# Mutations in a minibinder against an HNH domain-containing protein

The target was an HNH domain-containing protein.

Target sequence: MPGIVTEYNNICIFCGKPTNIEHHLIYGNGRRKLADEDGLIVPCCADCHTLGRNTEKIHGNPKAEKMSKMMGQLAYEAYIGNRENFRRRYGESYL

Starting binder sequence: DRRLRELFRAAVIGFARLILYVLRQEEEGEEHESDDELLDKALDRFDEFMERRFERITRDAGDEEKRELREIYERTFEELEEAARRAFREA

Backbone model:
């Protein structure tokens, strides 16, 4: 089931490889569940998500992790609510 | 309203491409390139992507609406750039 970001769920949004894996754009401190409820999920291949070298995967790269959360907030502000709504729900603003 | 939503959707997709670009360039250019230089290149590519989408999205819009959407995009881009540089410093 696609989230609110893409109309597809079988092609990695980052690199274009086929996938059946989903990446929650925002996570940590209980926030993954909020992202799930809000549909802030994207298709993401294993190499981009959790496998491969640290510089090639989001969960092993602190810069990519921060940018993933920024992307989640962009999607939230596009479809759900404004920045203050986001800060109240997620506890901070990544933008 | 619909055009604004299309712009934000384009921005989200453009940002996903920016993330991938950063990931791959850190592997390739990490030894020679500062974080700011990497971001300059990545944000340049993001802006090129967004300018093409902006033109497509606003081609049929009236002049006033185009100016309003342009202002929103430029402000959003500045916010994204500032946030990205901050994120890199904090990483």
């Amino acid at each position: 089931m696609p989230g609110i970001v893409t109309e597809y769920n079988n092609i990695c949004i980052f690199c274009g490889k086929p996938t059946n894996i989903e990446h929650h754009l925002i996570y940590g401190n209980g926030r993954r569940k909020l992202a799930d409820e809000d549909g802030l999920i994207v298709p993401c291949c294993a190499d981009c998500h959790t496998l491969g070298r640290n510089t090639e995967k989001i969960h092993g790269n602190p810069k990519a992790e921060k940018m993933s959360k920024m992307m989640g907030q962009l999607a939230y502000e596009a479809y759900i609510g404004n920045r203050e709504n986001f800060r109240r729900r997620y506890g901070e603003s990544y933008l | 309203d619909r055009r604004l939503r299309e712009l934000f959707r384009a921005a989200v997709i453009g940002f996903a491409r920016l993330i991938l670009y950063v990931l791959r360039q850190e592997e390739e250019g990490e030894e020679h390139e500062s974080d700011d230089e990497l971001l300059d290149k990545a944000l340049d590519r993001f802006d090129e992507f967004m300018e093409r989408r902006f033109e497509r999205i606003t081609r049929d819009a009236g002049d006033e609406e185009k100016r309003e959407l342009r202002e929103i995009y430029e402000r959003t881009f500045e916010e994204l750039e500032e946030a990205a540089r901050r994120a890199f410093r904090e990483a």

All structures and effects on binding described here were computed rather than measured, and may be mistaken.

## F15M and F88E

The first candidate combined F15M with F88E and was predicted to bind more weakly than the starting design. In binder helix 1, M15 kept contact with target M67, M70 and M71 but lost L74. In helix 3, E88 formed a salt bridge with target K63 but gave up M67. Reduced hydrophobic contact may have outweighed the new charge pair.

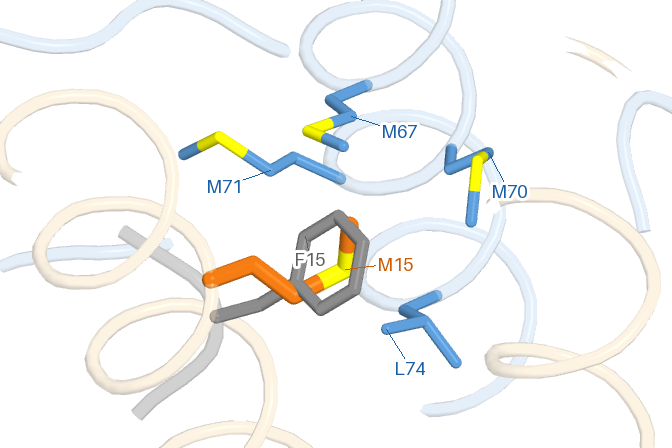
F15M beside target M67, M70, M71 and L74, with the old side chain gray, the new one orange and target residues blue. Only one of the repeated predictions is pictured each time, with dashes for its possible hydrogen bonds; the text goes by what most predictions agree on, which may be fewer bonds.

## A87L and F88W

Computed binding went down with A87L and F88W, which enlarged adjacent side chains in helix 3. L87 reached target M70 as well as K66, and W88 stayed against target K63 and M67. The salt bridge from binder E90 to target K66 disappeared, suggesting that the added bulk disturbed this end of the helix.

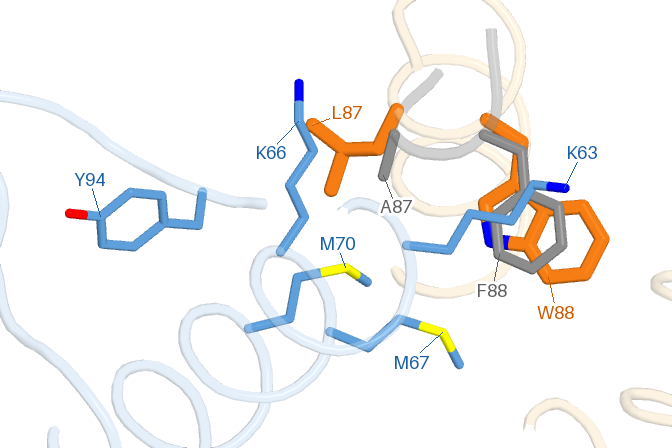
A87L and F88W with target K63, K66, M67, M70 and Y94.

## L23D

L23D, in helix 1, was predicted to be deleterious. The leucine had rested against target E56, N61 and A64, whereas aspartate made only a hydrogen bond to N61. That bond probably did not make up for losing nonpolar surface and placing a negative charge near target E56.

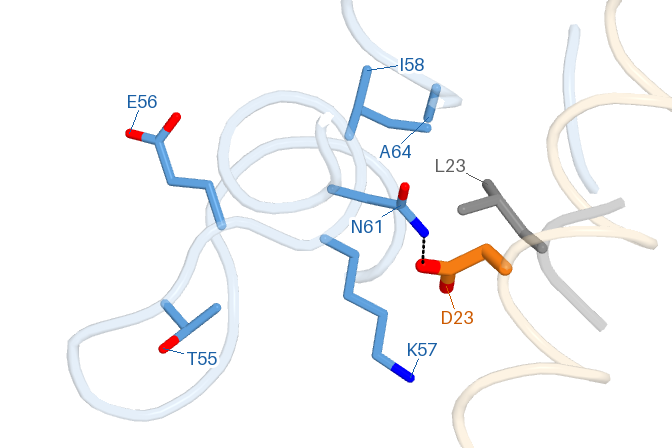
L23D among target residues including E56, N61 and A64.

## F88Y

The F88Y candidate was expected to be a weaker binder. Tyrosine met target K63 and M67 just as phenylalanine had, although binder V22 lost its contact with M67. The added hydroxyl may have been poorly accommodated, but the contacts offered no clear explanation.

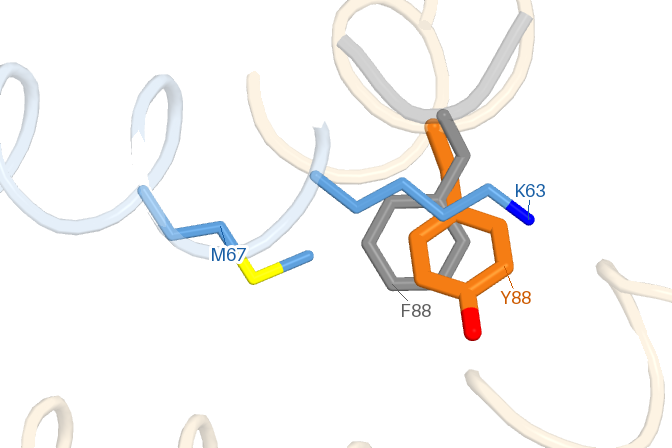
F88Y next to target K63 and M67.

## F15Y and L23I

Pairing F15Y with L23I in helix 1 gave a poorer predicted binder. Y15 retained target M67 and M71 but lost M70 and L74, while I23 kept the leucine's partners and added target I58. A hydroxyl on a large ring may have suited the methionine-rich surface poorly, though neither mutation was tested alone.

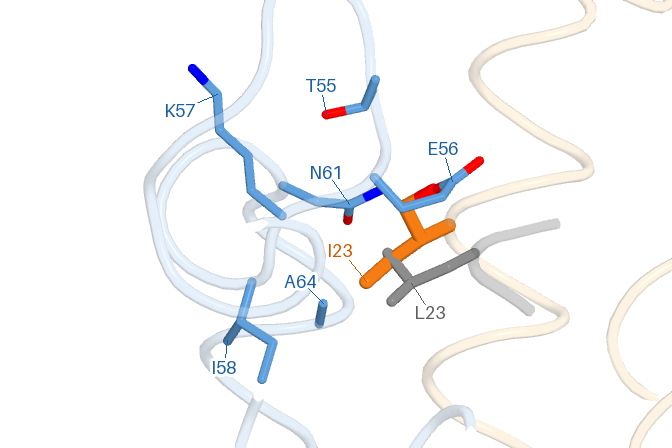
L23I near target E56, I58, N61 and A64.

## A11L and L20R

Together, A11L and L20R were predicted to be neutral and were not kept. Both lay in helix 1, where position 11 only grazed target L74 before and after. R20 preserved the leucine's contacts with target F14 and C15, plausibly through the nonpolar stem of its side chain.

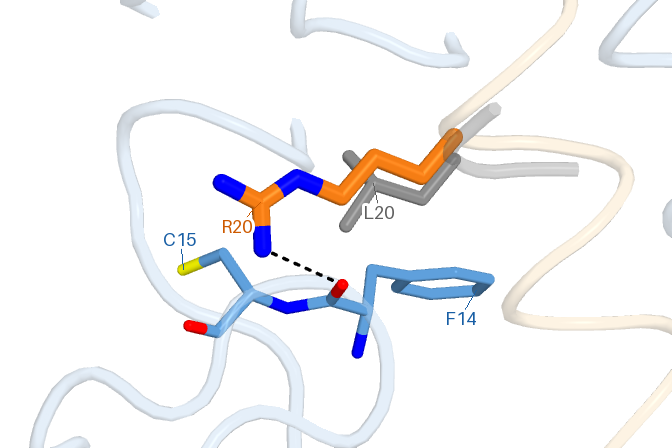
L20R beside target F14 and C15.

## A11L

A11L alone left computed binding about the same. Despite its greater length, leucine still only brushed target L74, which suggested that it buried little additional surface. The starting sequence remained the best design so far.

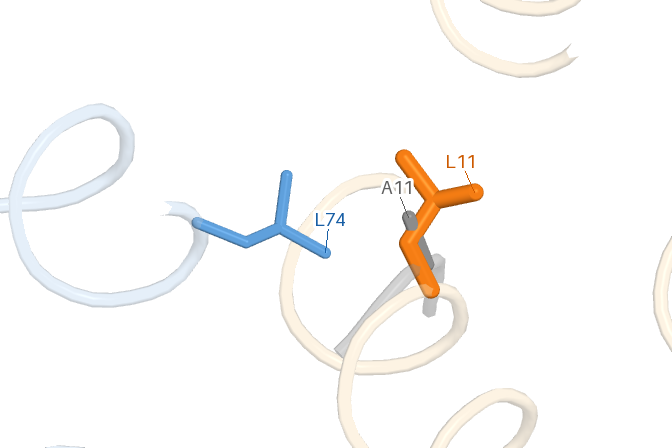
A11L and target L74.

## F15T

With F15T, the binder was predicted to bind more tightly. Phenylalanine had spanned target M67, M70, M71 and L74, whereas threonine touched only M71, so the contacts did not explain the gain. One possibility was that a compact residue let helix 1 settle more comfortably than phenylalanine, methionine or tyrosine did. This candidate became the best design so far, and T15 was carried forward.

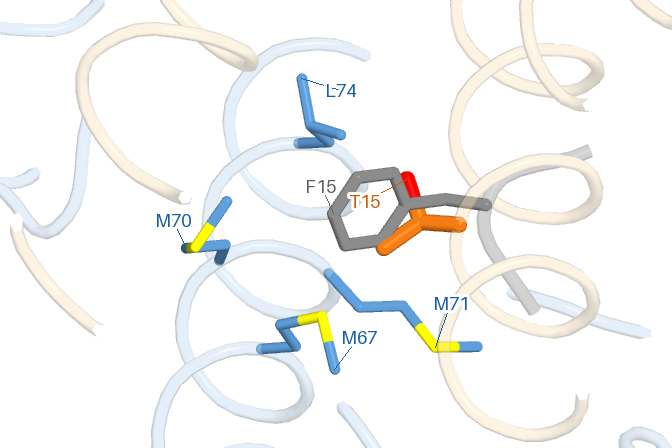
F15T facing target M67, M70, M71 and L74.

## A91N

A91N, at the binder's C-terminus, made no appreciable difference to predicted binding and was not adopted. Alanine had touched target P62 and K63, and asparagine kept only P62. This position, just beyond helix 3, appeared to contribute little.

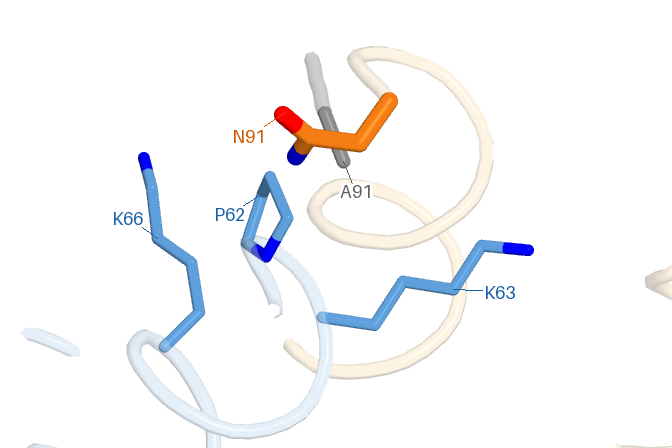
A91N near target P62, K63 and K66.

## A16G

Computed binding fell when A16G was introduced into helix 1. The alanine had nestled against target I13, F14 and M71, while glycine made only faint contact with the latter two. Removing the methyl group probably left a hydrophobic gap, and glycine may also have loosened the helix.

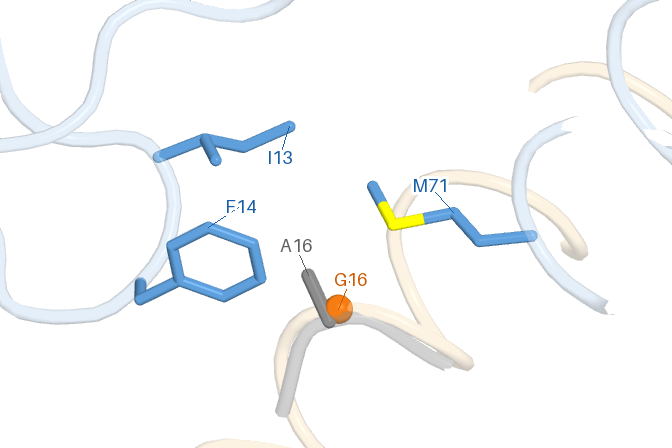
A16G with target I13, F14 and M71.

## A87L

A87L, now added to the F15T design, was predicted to be strongly deleterious. Alanine had contacted target K66, and leucine extended to K63 and M67 as well, while binder A91 lost target P62. The wider reach may have reflected crowding where helix 3 approached the target closely.

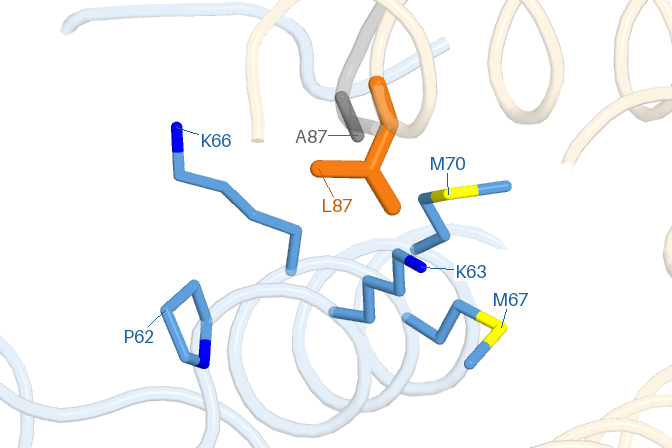
A87L among target P62, K63, K66, M67 and M70.

## L18Y and D35M

The candidate carrying L18Y and D35M was expected to be a much weaker binder. In helix 1, L18 had lain against target M67, but tyrosine found no stable partner. In helix 2, M35 touched target K63 but could not reproduce the aspartate's salt bridge to it. Binder I19 also lost target F14. The hydrophobic losses, the missing charge pair or both could have been responsible.

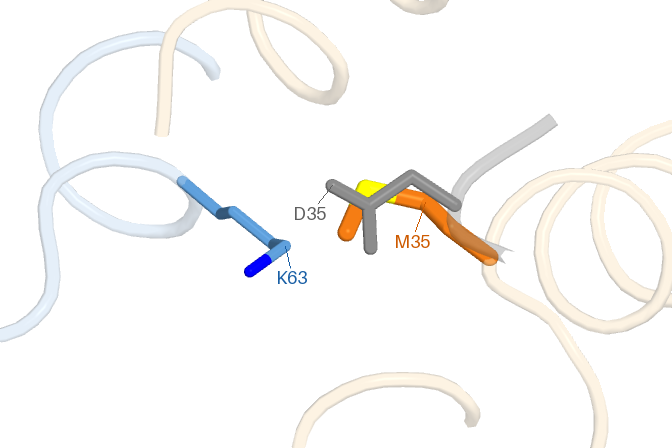
D35M beside target K63.

## D35W and F88Q

Computed binding dropped sharply with D35W and F88Q. W35 replaced the salt bridge to target K63 with packing against K63 and M67, while Q88 lost the phenylalanine's hold on both. The salt bridge between binder E27 and target R53 also vanished. A new ring on helix 2 apparently could not offset these losses, although the two mutations' effects were not separated.

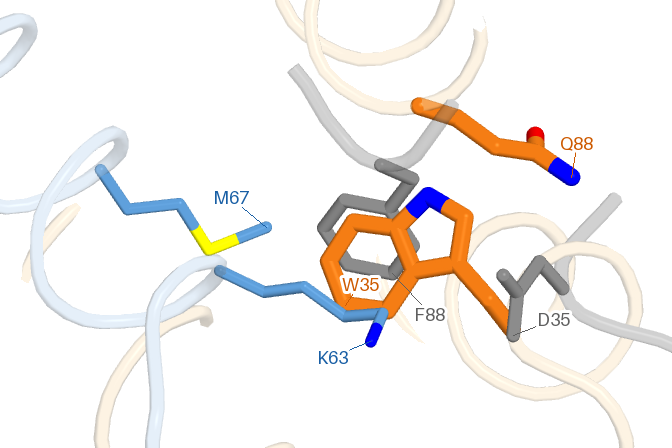
D35W and F88Q with target K63 and M67.

## V22Y

V22Y, in helix 1, was predicted to be neutral and was not retained. Tyrosine kept the valine's contact with target M67 and added K63, but binder E26 lost its salt bridge to that lysine. Gains and losses may have roughly cancelled.

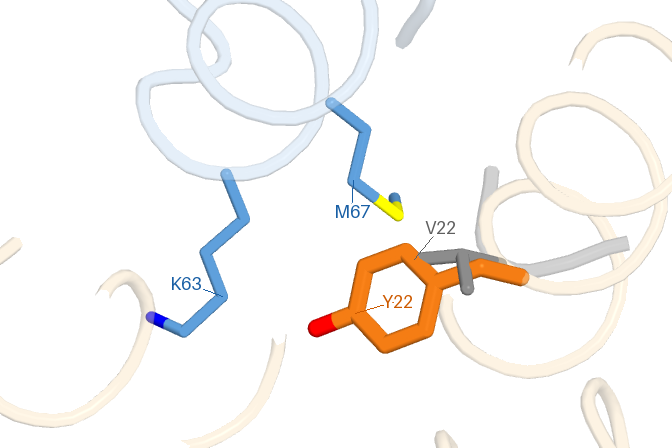
V22Y next to target K63 and M67.

## F88L

F88L produced a far poorer predicted binder than the best design so far. Leucine contacted the same target residues, K63 and M67, so no lost partner accounted for the decline. Taken with F88Y, the result suggested that this site favored a flat ring without a polar group.

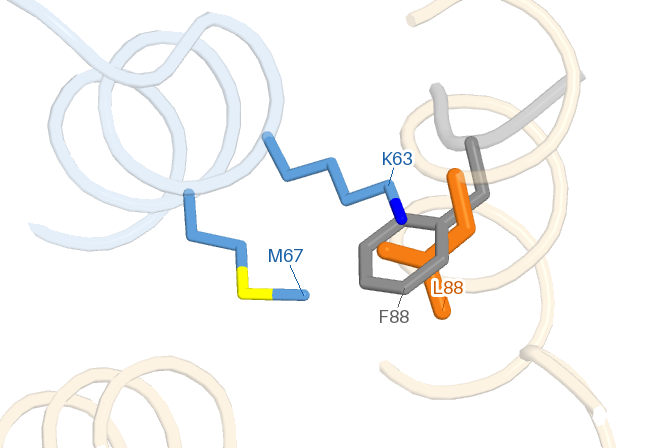
F88L against target K63 and M67.

## R9E and L80Y

The combination of R9E and L80Y was predicted to be beneficial. In helix 1 of the F15T design, R9 had hydrogen-bonded to the backbone of target V5; E9 instead lay against target Y79 and hydrogen-bonded to it. In helix 3, Y80 kept the leucine's contact with target M70 and added L74, which binder F8 and A11 now also engaged.

Glutamate is a good acceptor for a tyrosine hydroxyl, and the larger ring at position 80 may have covered the hydrophobic surface more fully, but neither mutation could be credited alone. Both were carried forward in the new best design so far.

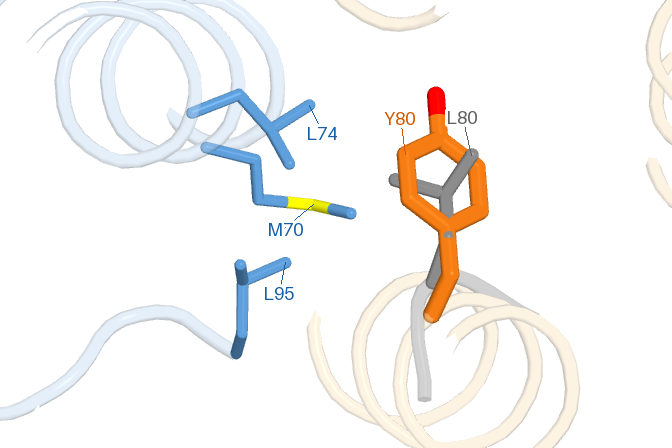
L80Y near target M70, L74 and L95.

## A84V

With A84V in helix 3, the design was predicted to bind more weakly, and the mutation was dropped. Alanine had lightly touched target M67 and M70, and valine skimmed only M70. Binder D35 also stopped packing against target K63. The branched side chain may have strained the helix or shifted its neighbors without adding useful contact.

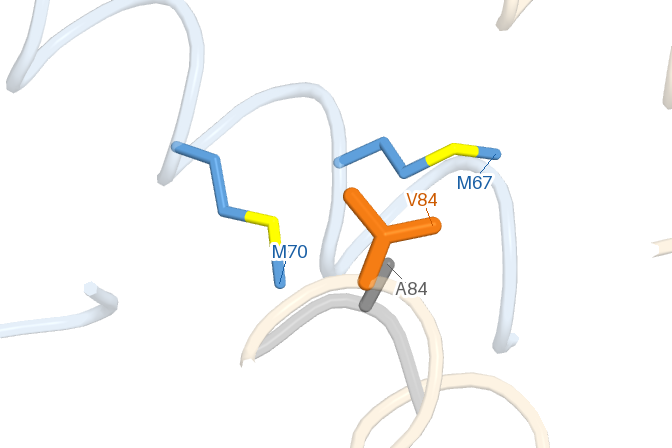
A84V beside target M67 and M70.

## The final design and the target's preferences

The best design overall carried R9E, F15T and L80Y, and was predicted to bind far more tightly than the starting design, with a confidently modelled interface.

Final binder sequence: DRRLRELFEAAVIGTARLILYVLRQEEEGEEHESDDELLDKALDRFDEFMERRFERITRDAGDEEKRELREIYERTFEEYEEAARRAFREA

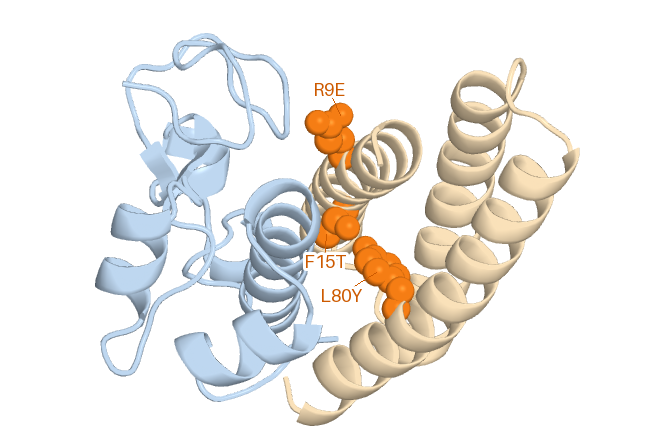
The final complex, with the target pale blue, the binder pale orange and the side chains from R9E, F15T and L80Y as orange spheres.

The predictions favored a largely nonpolar face over target F14, M67, M70, M71 and L74. Binder F8, V12, A16, L18 and I19 supplied much of it from helix 1, joined by Y80 and F88 from helix 3. Fit appeared to matter more than bulk: threonine was preferred to phenylalanine at binder position 15, alanine to glycine at 16, and alanine to the larger residues tried at 84 and 87. Every candidate that replaced F88 was a poorer predicted binder.

Around this core, the favored design paired binder E26 and D35 with target K63, binder E90 with target K66, and binder E79 with target R83. Binder E9 hydrogen-bonded to target Y79, though its predicted benefit was seen only together with Y80. Binder positions 11, 20, 22 and 91 tolerated the mutations tried without gain. The predictions argued against aspartate in place of binder L23, against crowding the end of helix 3 and, on the less direct evidence of paired mutations, against trading the charge of D35 for a hydrophobic side chain.